# Editing a minibinder against a bacterial peptidase A2 domain-containing protein

The target is a bacterial peptidase A2 domain-containing protein.

Target sequence: MTTLPLTLKDGHLFTEINHQLWLVDTGSPISFGSEPTITIEQKQFNILSDYMGLSAPKLSQFVGVSCVGLLGADVLGYFDQIMDCINGTLSLSTQELALTGQQLSLHYFMGIPTITAQVANQAQSMVFDTGAQLSYWQDDALRQFPTAGTVNDFFPSIGQFETDTYLVPISIGGVDFTLRCGMLPELLGMMIMMTGAVGIIGNEILLHKKVSYFPRRNILCI

Starting binder: MYSFFFDFFAKLSDYYKKNPDEDTEKVIDEEFEDFLKFFREHNPGFNDEDEEKLRKFFELFKKRLR

Folding the sequences together gives this model.
Amino acid sequence: MTTLPLTLKDGHLFTEINHQLWLVDTGSPISFGSEPTITIEQKQFNILSDYMGLSAPKLSQFVGVSCVGLLGADVLGYFDQIMDCINGTLSLSTQELALTGQQLSLHYFMGIPTITAQVANQAQSMVFDTGAQLSYWQDDALRQFPTAGTVNDFFPSIGQFETDTYLVPISIGGVDFTLRCGMLPELLGMMIMMTGAVGIIGNEILLHKKVSYFPRRNILCI
Amino acid sequence: MYSFFFDFFAKLSDYYKKNPDEDTEKVIDEEFEDFLKFFREHNPGFNDEDEEKLRKFFELFKKRLR
Repeated sequence: MTTLPLTLKDGHLFTEINHQLWLVDTGSPISFGSEPTITIEQKQFNILSDYMGLSAPKLSQFVGVSCVGLLGADVLGYFDQIMDCINGTLSLSTQELALTGQQLSLHYFMGIPTITAQVANQAQSMVFDTGAQLSYWQDDALRQFPTAGTVNDFFPSIGQFETDTYLVPISIGGVDFTLRCGMLPELLGMMIMMTGAVGIIGNEILLHKKVSYFPRRNILCI
Repeated sequence: MYSFFFDFFAKLSDYYKKNPDEDTEKVIDEEFEDFLKFFREHNPGFNDEDEEKLRKFFELFKKRLR
């Protein structure tokens, strides 16, 4: 088991490997960065220098923090892992870690995980995306909840977009949250449909609860 | 939020809208096949079910462009 620092800073989830910052992004199928290889738990990974025109310098500009890359499903999918922002640790293991908390089934499209959550007391399939600072619910019913201002978010080829946000009650594994939710632009909303999801659970949940993410076993514990 | 799928399809959408004809649609079909080849090469977990879902989405995407 390897234990790395884990920090949620300004809505972005970072770990450190050899004193270099990496984004931790369960919503990306592929890793990229300025390091051609990384080693975690004695496993070496080859890392693309860029992906679809997005490099570590451009990523750093978008997130506002100097980082060397992004860890996606091609790396994260190799391990059982515990994401504990409360104690500031990411535990990674090639062995099976203990099941603690309520167990949820994970489903996948190209390594992108989905879970079932109770969104405003409705069972909804949601992408689990630690790379998202904001949650999203592609249902106009979110407008019935208290407003939480306008948030700018971004996607590499489009740049920034604005969304009005709302405070939506969401239960995951019997754990109750009030999450800040926006709506995705139409094209991106269509793309989450490939996963069978109607929204995204972003990294805000990590402010309050540790999450066990066991992609090799299709299990999330919270 | 970061999604590389959106980047690819947004670029195709912009390309089609500049000259919406049969020749442009053929180029878009070829770009999609190259995209699939890239994913197969870089995603060991990419399987036939994933490809079928992505192909179904691509047909829906093209329908929306028209």

All structures and binding effects here are computed and would need confirming by experiment.

## Tyr2Phe

Tyr2Phe is predicted to be tolerated, so the starting binder remains the best design so far. Without its hydroxyl, this loop residue leaves target Leu54, Leu70 and Pro156 for Gly27, Ile112 and Ile192, perhaps trading one nonpolar patch for an equivalent one.

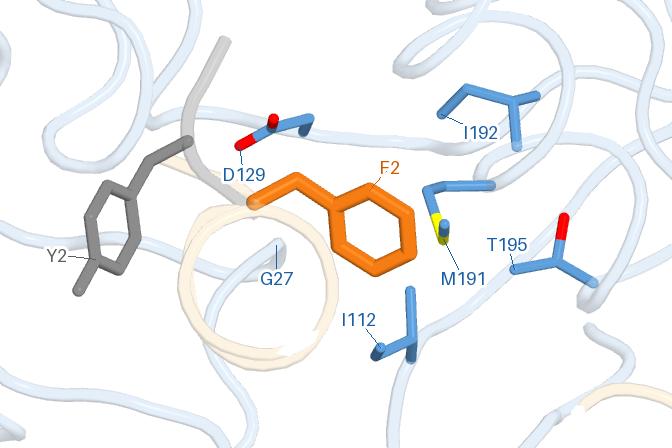
Tyr2Phe, with the old side chain (gray) overlaid on the new (orange) near target Gly27, Ile112 and Ile192 (blue). Dashes in these pictures mark polar contacts in a single prediction; only those that persist from model to model count as bonds in the text.

## Phe9Leu

In helix 1, Phe9Leu is predicted to be damaging and is dropped. The original ring rests against target Met191, and methionine sulfur often pairs well with aromatics. Leucine may fill that space less well, but the mutant cannot be placed reliably on the target.

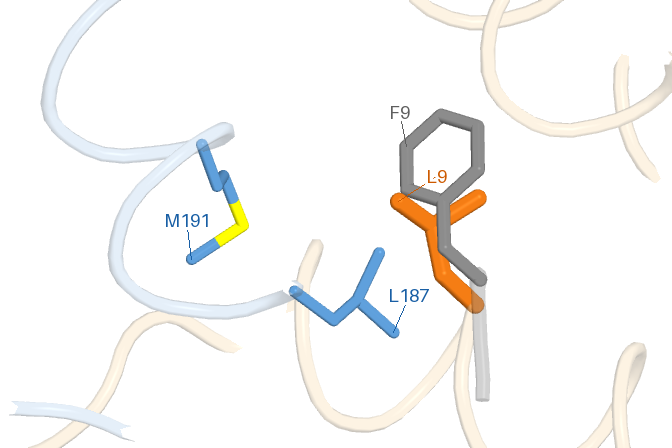
Phe9Leu beside target Leu187 and Met191.

## Phe9Arg and His42Ile

Pairing Phe9Arg with His42Ile is also predicted to be damaging. Beforehand, Phe9 meets target Met191 and His42, in helix 2, meets target Leu48; afterwards the binding geometry is uncertain. A charge beside methionine could be costly, though either edit may be responsible.

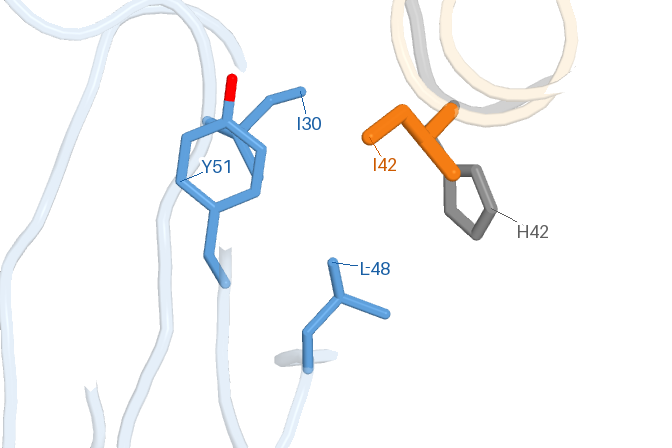
His42Ile with target Ile30, Leu48 and Tyr51.

## Phe5Val

The prediction for Phe5Val is neutral, and phenylalanine stays. Its ring extends from helix 1 to target Met110, Ile112, Met191 and Met194, whereas valine reaches only Met191. The contacts do not explain why this loss costs so little.

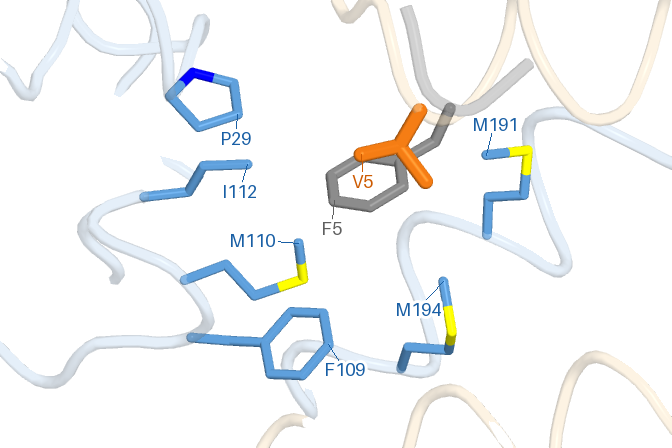
Phe5Val among target Met110, Ile112, Met191 and Met194.

## Phe38Gly and Asp50Asn

Together, Phe38Gly and Asp50Asn are predicted to be damaging. Phe38 in helix 2 originally lies against target Tyr51, and Asp50 in helix 3 against target Phe109 and Met110. The mutant has no dependable pose. Glycine removes a ring and may loosen the helix, while asparagine removes a charge, but their effects cannot be separated.

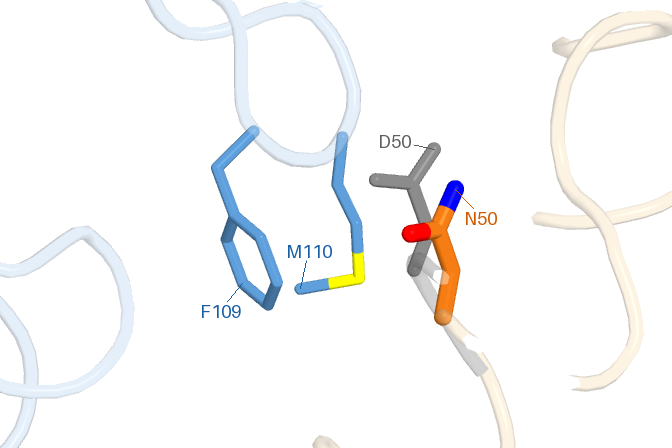
Asp50Asn beside target Phe109 and Met110.

## Phe39His

Phe39His, in helix 2, is predicted to be strongly advantageous and becomes the best design so far. Phenylalanine touches target Pro29, Ile30 and Met110. Histidine keeps Met110 and both leans on and hydrogen-bonds to target Tyr51, suggesting that a polar ring suits this spot.

Shifts elsewhere may contribute: binder Phe4 leaves target Pro29 and gains Leu54, Leu59 and Pro156.

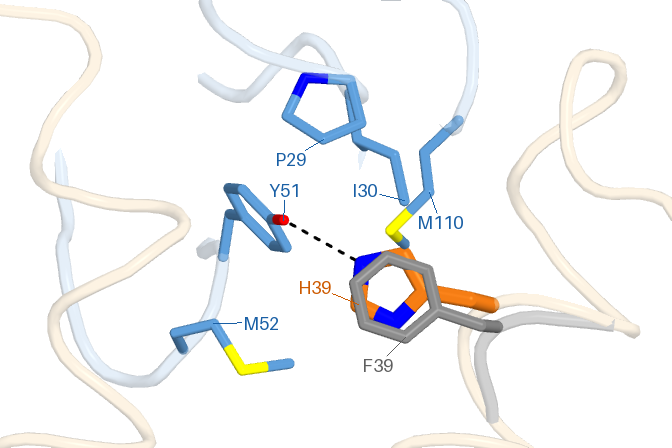
Phe39His with target Pro29, Ile30, Tyr51 and Met110.

## Arg64Tyr

With His39 in place, Arg64Tyr is predicted to be tolerated and is not kept. This helix 3 position loses its salt bridge to target Glu186, but tyrosine lies against both Glu186 and Met190. Salt bridges open to water often contribute little, which could apply here.

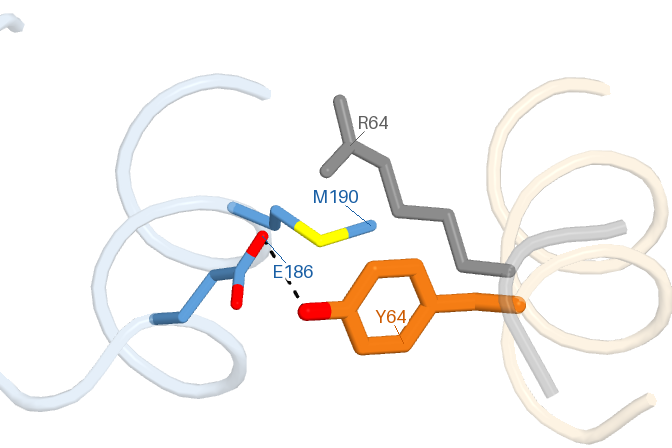
Arg64Tyr beside target Glu186 and Met190.

## Met1Phe and Arg64Tyr

Combining Met1Phe with Arg64Tyr brings no predicted advantage or damage. The binder's first residue keeps its hydrogen bond to target Gly131, a link between backbones that needs no particular side chain. Tyr64 again gives up the salt bridge while staying on target Met190.

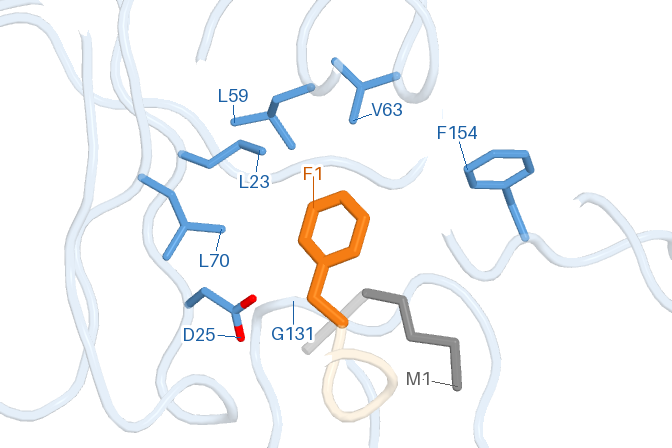
Met1Phe near target Leu59, Gly131 and Phe154.

## Tyr2Phe and Arg64Tyr

The mutant carrying Tyr2Phe and Arg64Tyr is predicted to be tolerated, as each edit is alone. Tyr2 now rests on target Ile200, which Phe2 only grazes, and Tyr64 trades the salt bridge for packing on target Glu186. Neither the hydroxyl nor the charge appears essential.

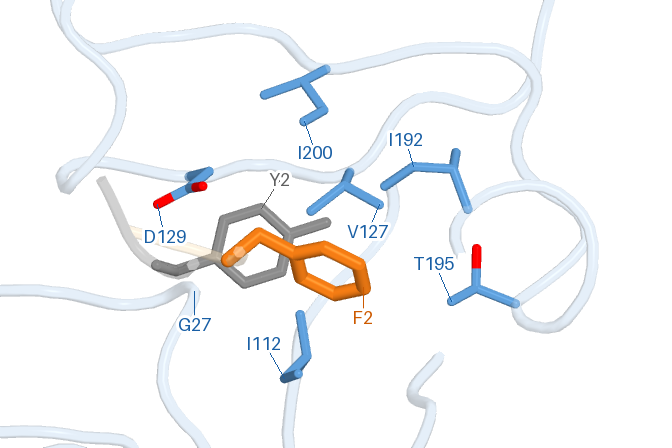
Tyr2Phe near target Gly27, Asp129 and Ile200.

## Asp7Thr and Lys11Leu

Asp7Thr and Lys11Leu, both in helix 1, are predicted to be neutral together. Asp7 hydrogen-bonds to target Ser157, which threonine merely brushes. Lys11 hydrogen-bonds to the backbone of target Met52, where leucine offers packing instead. New nonpolar contact may offset the lost bonds.

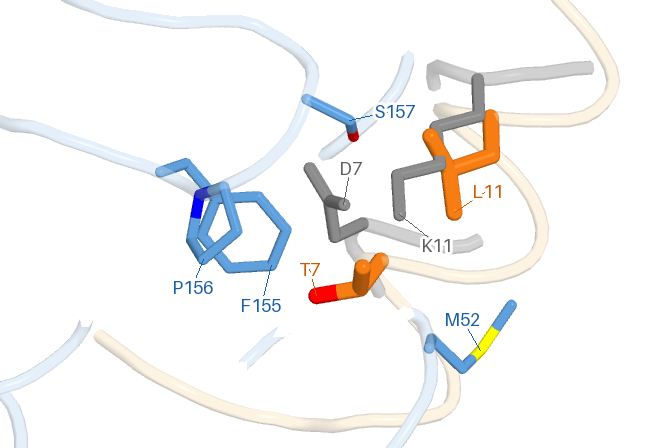
Asp7Thr and Lys11Leu with target Met52, Pro156 and Ser157.

## Phe4Met and Arg64Trp

Phe4Met with Arg64Trp is predicted to be tolerated, leaving Phe39His the only edit carried forward. In helix 1, methionine keeps target Leu54 and Pro156, loses Leu59, Phe62 and Leu70, and adds Tyr51. Tryptophan replaces the salt bridge to target Glu186 with a hydrogen bond and reaches Leu187. Each plausibly preserves enough of the old chemistry.

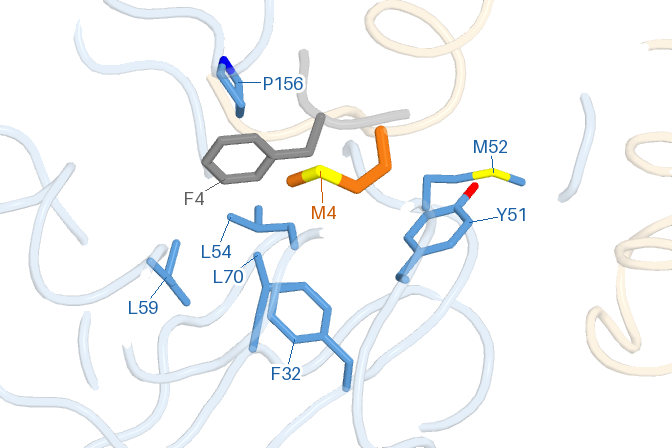
Phe4Met among target Tyr51, Leu54, Leu70 and Pro156.

## Ser3Leu and Lys53Arg

Ser3Leu and Lys53Arg are predicted to be advantageous together, and both join the best design so far. In the opening loop, Ser3 touches target Phe155. Leucine instead settles against target Gly27, Ile112 and Ile200, and its backbone hydrogen-bonds to that of Gly27.

In helix 3, arginine meets target Phe109 just as lysine does. Leucine's fit against two isoleucines is therefore the likelier cause, although no mutant isolates it.

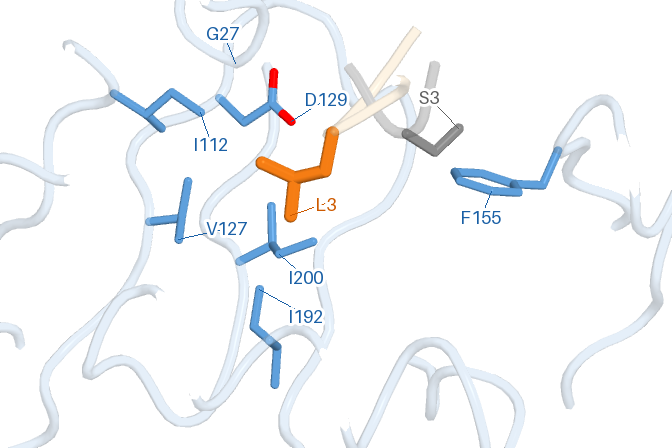
Ser3Leu with target Gly27, Ile112, Phe155 and Ile200.

## Phe4His

On this new background, Phe4His is predicted to be neutral and is not adopted. Histidine retains packing on target Tyr51, Leu54 and Pro156 and hydrogen-bonds to the backbone of Tyr51 and Met52. Binder Lys11 loses its own bond to Met52, possibly cancelling the gain.

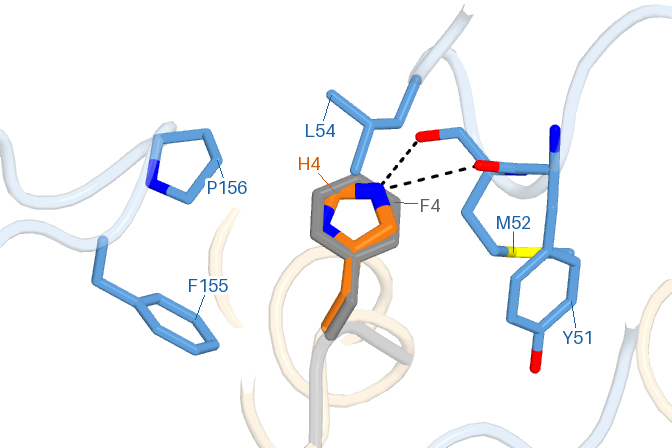
Phe4His beside target Tyr51, Met52, Leu54 and Pro156.

## Lys11Asn and His39Gln

A damaging effect is predicted for Lys11Asn with His39Gln, so both are discarded. The shorter asparagine loses the bond to target Met52. Glutamine still hydrogen-bonds to target Tyr51 but no longer packs against it, and binder Met1 loses its bond to target Gly131. Since earlier mutants give up the Lys11 bond harmlessly, the missing ring may matter more, but that is an inference.

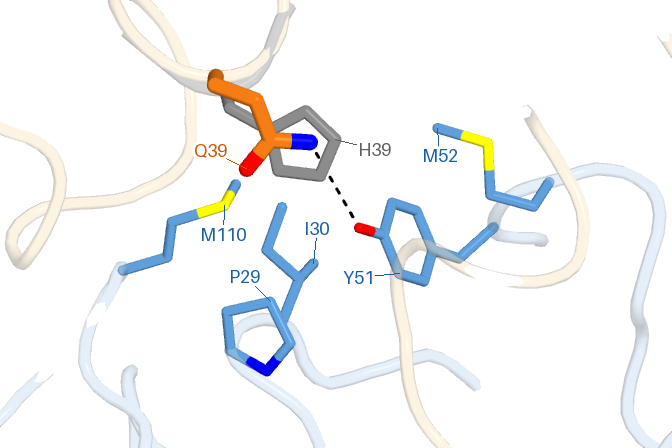
His39Gln with target Tyr51, Met52 and Met110.

## Ala10Val and Pro44Glu

Ala10Val and Pro44Glu are predicted to be tolerated and are not retained. In helix 1, alanine scarcely reaches the target, while valine meets its Phe155, Ser157 and Ile158. The loop residue Pro44 touches target Asp74, whereas glutamate finds no stable partner, perhaps because like charges repel. Gain and loss may balance.

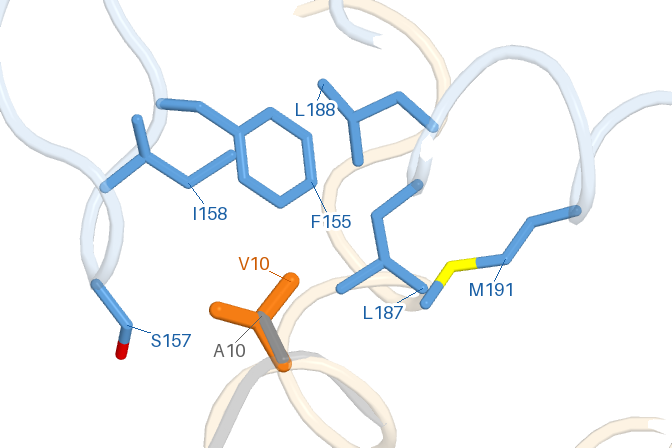
Ala10Val near target Phe155, Ser157 and Ile158.

## The final design

The best design overall carries Ser3Leu, Phe39His and Lys53Arg, and is predicted to bind far better than the start.

Final binder: MYLFFFDFFAKLSDYYKKNPDEDTEKVIDEEFEDFLKFHREHNPGFNDEDEERLRKFFELFKKRLR

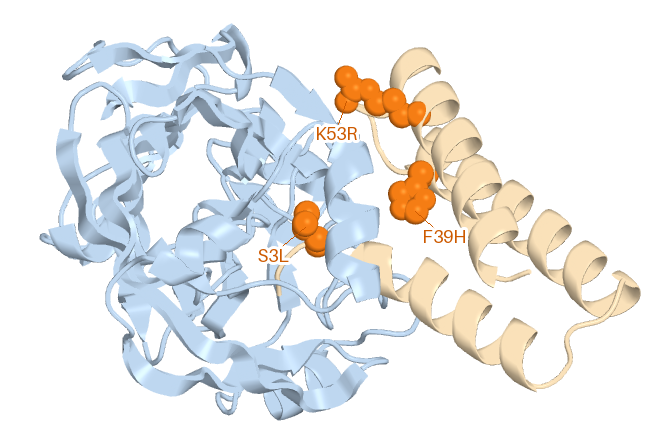
The final complex, with the target pale blue, the binder pale orange and the edited side chains as orange spheres.

## What this target wants from a binder

The predictions favor a largely nonpolar interface with a few well-placed hydrogen bonds. Binder residues 1 and 3 bond through their backbones to target Gly131 and Gly27, and leucine at 3, tested only alongside Arg53, appears to suit target Ile112 and Ile200. Binder Phe6, Phe9 and Phe57 cover target Met191 and Met194. The clearest preference is for histidine at 39, a ring that both packs on and hydrogen-bonds to target Tyr51.

Binder positions 1, 2, 4, 5 and 64 accept the alternatives tried, without predicted gain. The predictions argue against giving up the aromatic ring at 9. Less certainly, because the evidence comes from paired edits, they also discourage glycine at 38 and glutamine at 39.